The binder covers a largely helical surface of a DUF1858 domain-containing protein from Thermotogota, where hydrophobic side chains lie among acidic and basic ones.

Target sequence: MLSELNENMTLKEIADLHPELYEILQHFGFNLNVGKMSSLKDACKKKGLNLPEVLKTLNRKVKELNQREKEIDEAIKKRKRDF

Starting nanobody (VHH): EVQLVESGGGVVQPGGSLRLSCAASGFTSDIYTDYWYRQAAGIERELIASISPVGGTKYVDSVKGRFTISRDNSENTMYLQMNSLRAEDTGLYYCARSTFVYDSSLGRYVIQEEYWGQGTLVTVSS

The two are predicted to dock like this:
Amino acid sequence: MLSELNENMTLKEIADLHPELYEILQHFGFNLNVGKMSSLKDACKKKGLNLPEVLKTLNRKVKELNQREKEIDEAIKKRKRDF
Amino acid sequence: EVQLVESGGGVVQPGGSLRLSCAASGFTSDIYTDYWYRQAAGIERELIASISPVGGTKYVDSVKGRFTISRDNSENTMYLQMNSLRAEDTGLYYCARSTFVYDSSLGRYVIQEEYWGQGTLVTVSS
Repeated sequence: MLSELNENMTLKEIADLHPELYEILQHFGFNLNVGKMSSLKDACKKKGLNLPEVLKTLNRKVKELNQREKEIDEAIKKRKRDF
Repeated sequence: EVQLVESGGGVVQPGGSLRLSCAASGFTSDIYTDYWYRQAAGIERELIASISPVGGTKYVDSVKGRFTISRDNSENTMYLQMNSLRAEDTGLYYCARSTFVYDSSLGRYVIQEEYWGQGTLVTVSS
């Protein structure tokens, strides 16, 4: 399960968690080739983006990914491959 | 052709380390869970580690703290780092992959297909 993202995480940390989070950062126009060591807060400030809205969008994706993980875990249990 | 190929098995002394690799090729799905299993002589194949699509890992208690599963998606390869090896770790090690697809009639992700490698032998012996 992915943890809720916060404003102090770097762009690199967020992008490395999952390709779909990387894609959202690209959609907002962040340059992930340069400056990805900036915190989300600082990057939003530099781009003039609304930090709460960006964070809300990212965390909506985190919830979606975690729900997908639950469905995958249930599918595996039905096959009876348990620890 | 869809393939999983293990490598890195061999003979090591107790307390030693070994790194297994599992090279994947021919897969079209980008949503998969990868596994390591092992089988000692006369025993059922045992699931020992898994790594989920978001990188969540699980381990059987007997290997926790000693083994680490990891994955490099850019190389289409997953790994099992085995440290502090014991005689009871001896066996044939298999990688496996379950792929997943969204089923619109059920409204959820389901298993699409399951794949197995041929195995690589690990012997822990004085």

All structures and binding outcomes here are computed predictions, with no experiment behind them. Numbering runs sequentially along each chain, not by an antibody scheme, and residues belong to the binder unless marked as the target's. Each design is made from the current lead, initially the starting nanobody.

What does E114->W do to complex formation with the target?

Prediction: Complex formation is strongly disfavoured. In CDR3, E114 forms salt bridges with target R79 and R81, whereas the tryptophan design cannot be placed reliably on the target. A bulky, neutral ring is probably a poor substitute for a carboxylate facing arginines.

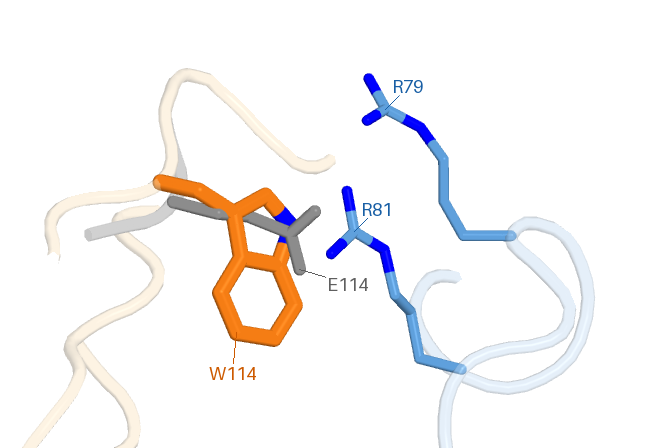
E114->W beside target R79 and R81, with the old side chain gray, the new one orange and target residues blue. Each close-up shows one of several predicted models, with close polar atoms joined by dashes; the text follows the consensus of the predictions, so the two can differ.

Does S50->T strengthen or weaken the complex?

Prediction: It does neither, so serine stays. S50 in CDR2 only grazes target F83. Threonine, with its extra methyl group, rests against that ring, but the added contact appears too minor to matter.

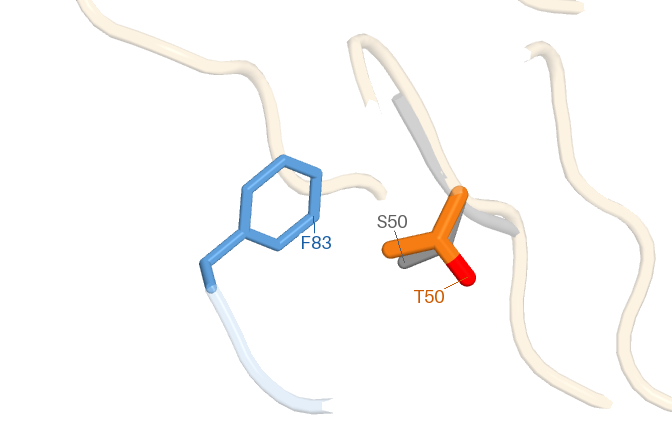
S50->T beside target F83.

Would G107->N be worth keeping for binding?

Prediction: Not especially; modelled binding barely changes. Glycine and asparagine alike merely brush target E71, suggesting that this CDR3 position lies at the rim of the interface.

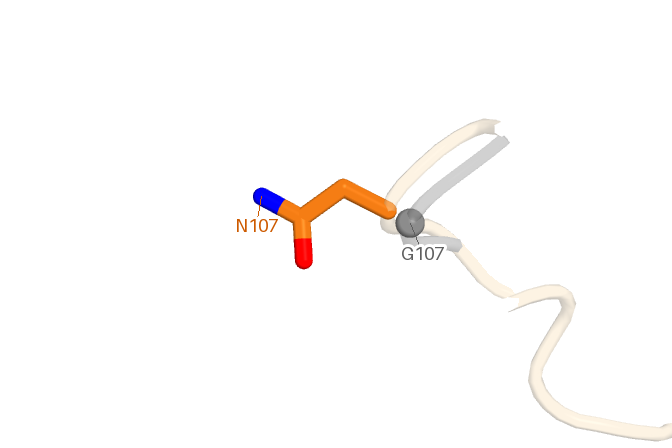
G107->N, with no target residue near enough to draw.

Where does V54->K/F100->V stand relative to the current lead?

Prediction: Far behind it. V54 in CDR2 lies against target L2 and E69, with a backbone hydrogen bond to the latter, while F100 in CDR3 covers target I72 and I76. The new design has no dependable bound structure. Adding a charge and shrinking a hydrophobic side chain could each disturb that packing, but their effects cannot be separated.

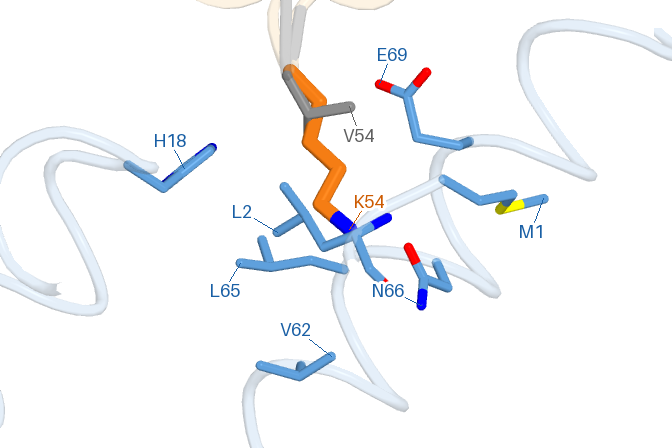
V54->K laid onto the earlier design's pose, near target residues including L2, L65 and E69.

Is Y109->F/I111->R expected to increase affinity?

Prediction: No; a large decrease is expected. In CDR3, Y109 contacts target R68 and E71, with a backbone hydrogen bond to the latter, and I111 sits against target A75 and R79. How the altered binder would dock is uncertain. Phenylalanine removes only a hydroxyl, so placing an arginine near target R79 is the likelier problem, though it is not tested alone.

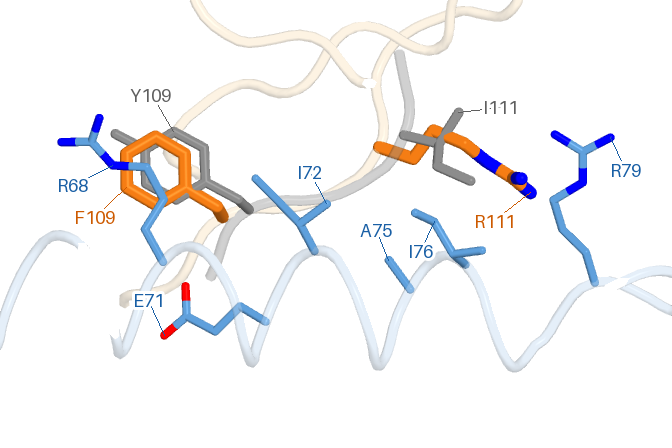
Y109->F/I111->R among target residues including R68, E71, A75 and R79.

Would one anticipate weaker binding from Y35->L/Y109->G?

Prediction: Yes, much weaker binding is anticipated. Y35 in CDR1 only skims target I76 and R81, while glycine at 109 removes the ring that lies against target R68 and E71. No convincing complex emerges. Lost packing or a looser CDR3 may be responsible, and Y35 could also support the binder's own shape.

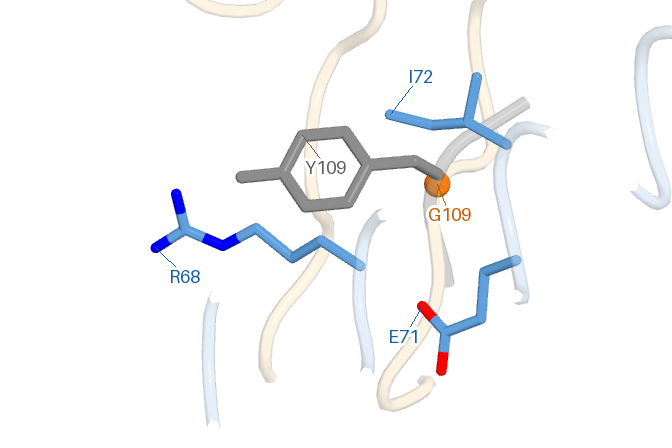
Y109->G beside target R68, E71 and I72.

How does P53->R/Y109->D affect complex formation?

Prediction: It is strongly disfavoured. P53 in CDR2 touches target I72, and Y109 lies on target R68 and E71. The new contacts cannot be modelled with confidence, but arginine may crowd the proline's site, and aspartate may be repelled by target E71.

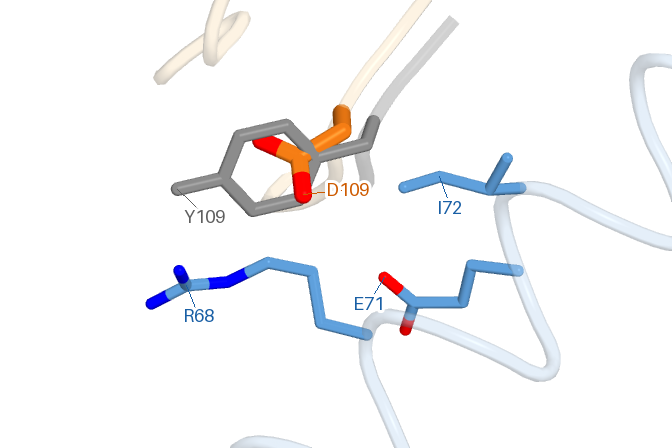
Y109->D beside target R68, E71 and I72.

Does G56->S/R108->T strengthen or weaken the complex?

Prediction: It strengthens it, and this design becomes the current lead. G56 in CDR2 has no lasting target contact, whereas serine hydrogen-bonds to the backbone of target M1. In CDR3, R108 touches target E71 but holds a positive charge near target K78. Threonine removes that charge and hydrogen-bonds to target E71, although Y109 loses its backbone bond there. Both the new bonding and reduced repulsion could contribute.

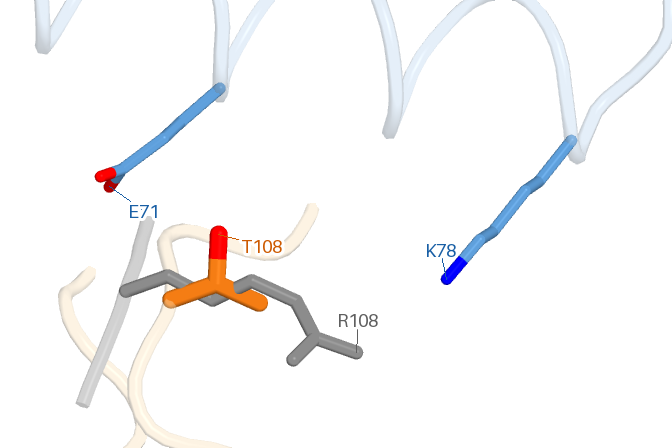
R108->T beside target E71 and K78.

If I31->L/Y109->N were adopted, would it be worth keeping?

Prediction: Not especially; computed binding is about the same, and the lead stands. In CDR1, leucine keeps I31's contact with target R68 and also reaches target I72. N109 trades the ring's packing for a hydrogen bond to target E71, while T108 goes from bonding with that glutamate to simply touching it. Y37 gains packing, and S98 a hydrogen bond, with target R81. These gains may offset the missing tyrosine.

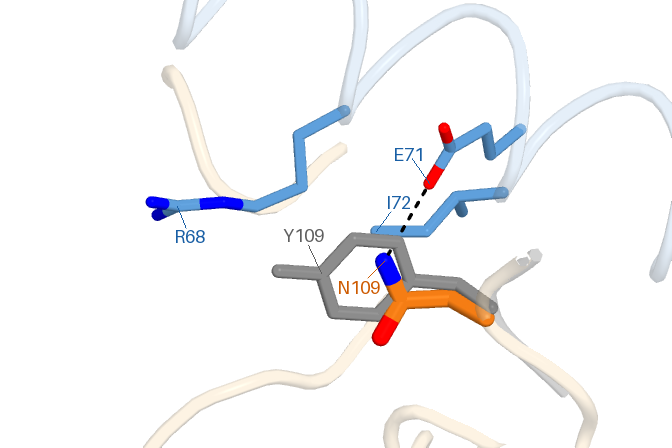
Y109->N beside target R68, E71 and I72.

Where does P53->Y/T108->R stand against the current lead?

Prediction: Behind it. P53 now only grazes target H18, E69 and I72. Tyrosine presses against these plus target L65 and R68, and hydrogen-bonds to the backbone of target L65. Nearby, S52 and S56 gain contacts with target E69, and K58 forms a salt bridge with target D73. However, R108 gives up threonine's hydrogen bond and returns a positive charge near target K78. V54 also loses its backbone bond to target E69, and Y109 its packing against target E71. The extra contacts apparently do not cover these costs.

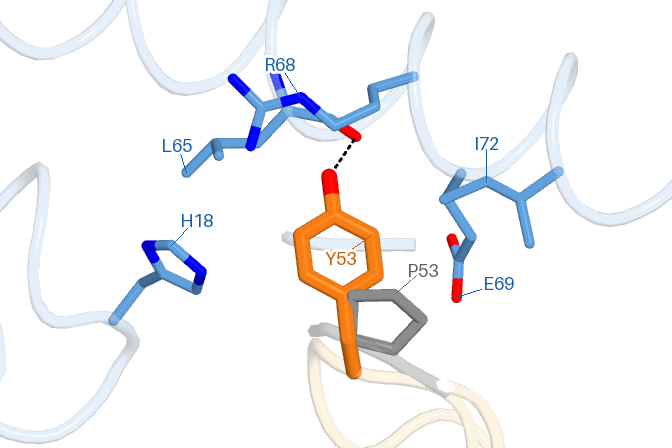
P53->Y among target H18, L65, R68, E69 and I72.

Is Y109->F/E114->L expected to raise affinity?

Prediction: No; a steep drop is expected. F109 keeps tyrosine's contacts with target R68 and E71 and adds target I72. Leucine at 114 loses the salt bridge to target R79 and finds no stable partner. Hydrogen bonds from V54 to target E69 and from S56 to target M1 also disappear. Given the result of E114->W, the missing carboxylate is the main suspect.

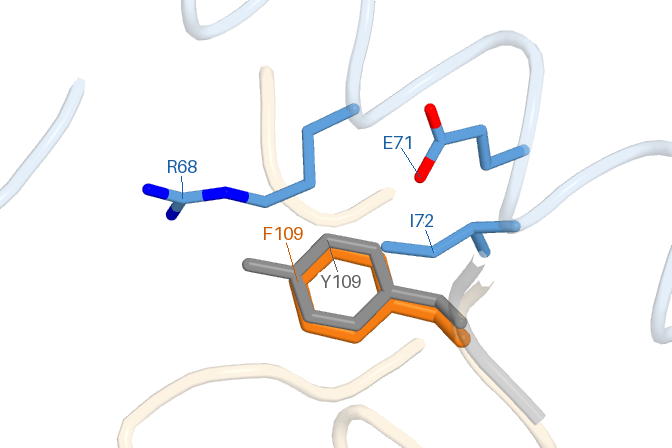
Y109->F beside target R68, E71 and I72.

Would one anticipate F100->D/Y109->R binding less well than the current lead?

Prediction: Yes, far weaker binding is anticipated. Both aromatic rings give way to charges, and no trustworthy binding arrangement is found. Aspartate would face hydrophobic target I72 and I76, where shedding water is probably costly, and arginine would lie near the like charge of target R68.

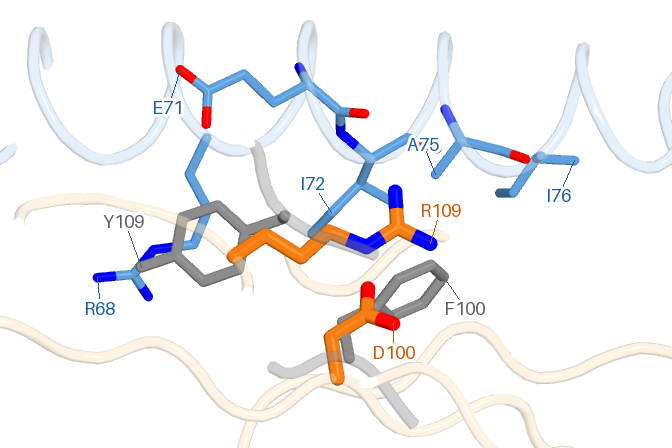
F100->D/Y109->R laid onto the earlier design's pose, near target R68, E71, I72, A75 and I76.

What does P53->E do to complex formation?

Prediction: Complex formation is favoured, and the change joins the lead. Where proline makes only glancing contact, glutamate packs against and hydrogen-bonds to target H18 and forms a salt bridge with target R68. Elsewhere, S56 bonds to target E69, framework N73 bonds to the backbone of target D16, and Y109 reaches target I72. These gains seem to outweigh the nearby negative charge of target E20, the lost hydrogen bonds of V54 and T108, and I111's lost contact with target A75.

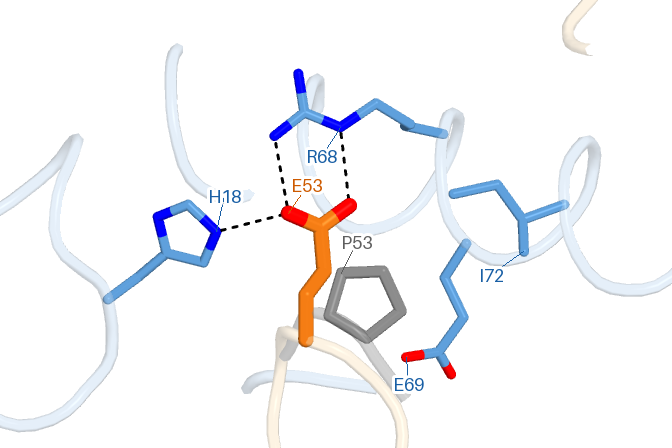
P53->E among target H18, R68, E69 and I72.

Does F100->S strengthen or weaken the complex?

Prediction: Neither, so phenylalanine stays. Serine keeps the contact with target I72 but no longer reaches target I76. Meanwhile S52 packs against target E69, T108 regains its bond to target E71, and I111 again meets target A75. These adjustments may compensate, making the ring dispensable in this setting.

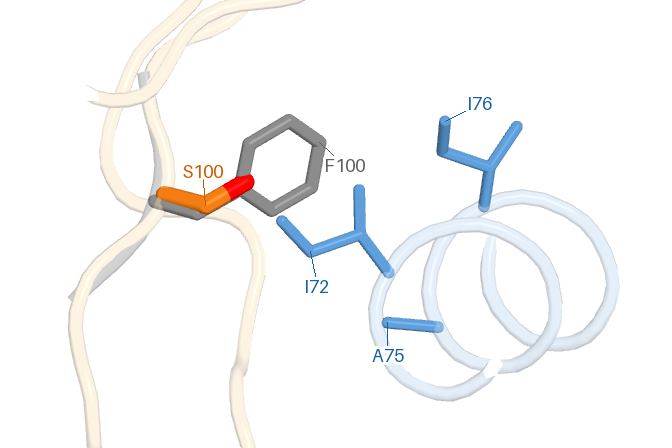
F100->S beside target I72, A75 and I76.

Would Y32->P/T33->R be worth keeping for binding?

Prediction: Yes, modelled binding improves, and both CDR1 changes enter the lead. Position 32 has no persistent target contact before or after. R33 retains threonine's packing against target I76 and adds salt bridges to target E69 and D73. That charge pairing is the likely benefit, although proline might help by shaping the loop.

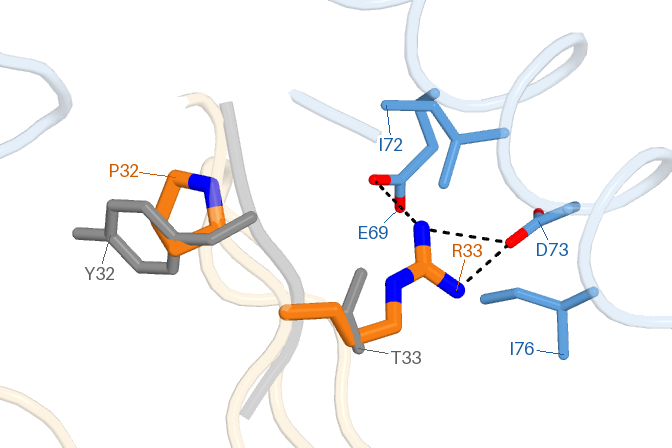
Y32->P/T33->R beside target E69, I72, D73 and I76.

Where does I31->V stand relative to the current lead?

Prediction: Level with it, so isoleucine stays. The shorter valine still rests against target R68, which probably explains the tolerance. A new contact between binder N73 and target P19 brings no evident advantage.

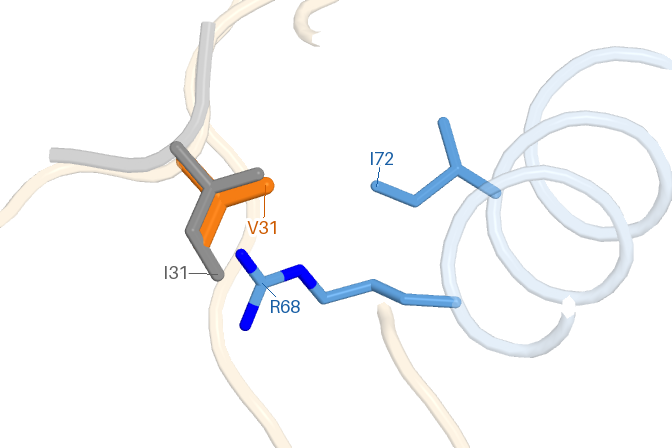
I31->V beside target R68 and I72.

The best design overall carries Y32->P/T33->R/P53->E/G56->S/R108->T. It is predicted to bind far better than the starting nanobody, with a confidently modelled interface.

Final sequence: EVQLVESGGGVVQPGGSLRLSCAASGFTSDIPRDYWYRQAAGIERELIASISEVGSTKYVDSVKGRFTISRDNSENTMYLQMNSLRAEDTGLYYCARSTFVYDSSLGTYVIQEEYWGQGTLVTVSS

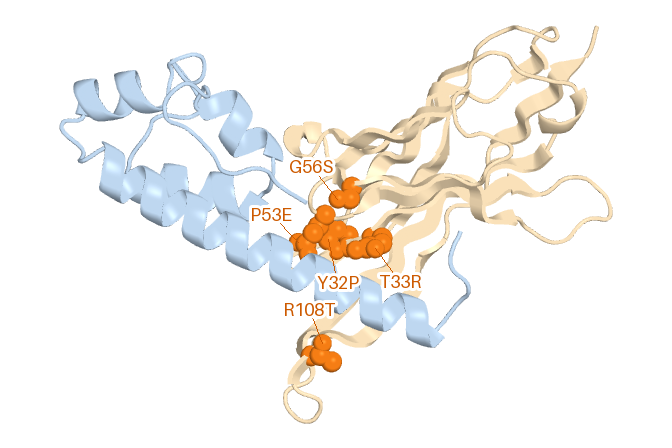
The whole final complex, with the target pale blue, the binder pale orange and side chains that differ from the start as orange spheres.

Against this target, the predictions favour complementary charges around a hydrophobic patch. That means glutamate at binder position 114 for target R79, glutamate at 53 for target H18 and R68, and arginine at 33 (tested only with P32) for target E69 and D73. Small polar side chains at 56 and 108 are favoured as a pair.

Packing comes from V54 on target L2 and E69, F100 on target I72 and I76, Y109 on target R68, E71 and I72, and I111 on target R79, while L47, K58 and V60 meet target F83. The aromatic rings allow some latitude: serine is tolerated at 100, as is asparagine at 109 alongside L31.

The predictions argue against hydrophobic replacements for E114. Less certainly, since these changes come in pairs, they also argue against charges at 54, 100, 109 or 111, arginine or tyrosine at 53, glycine at 109, and a positive side chain near target K78. Matching the local chemistry appears to count for more than simply adding contacts.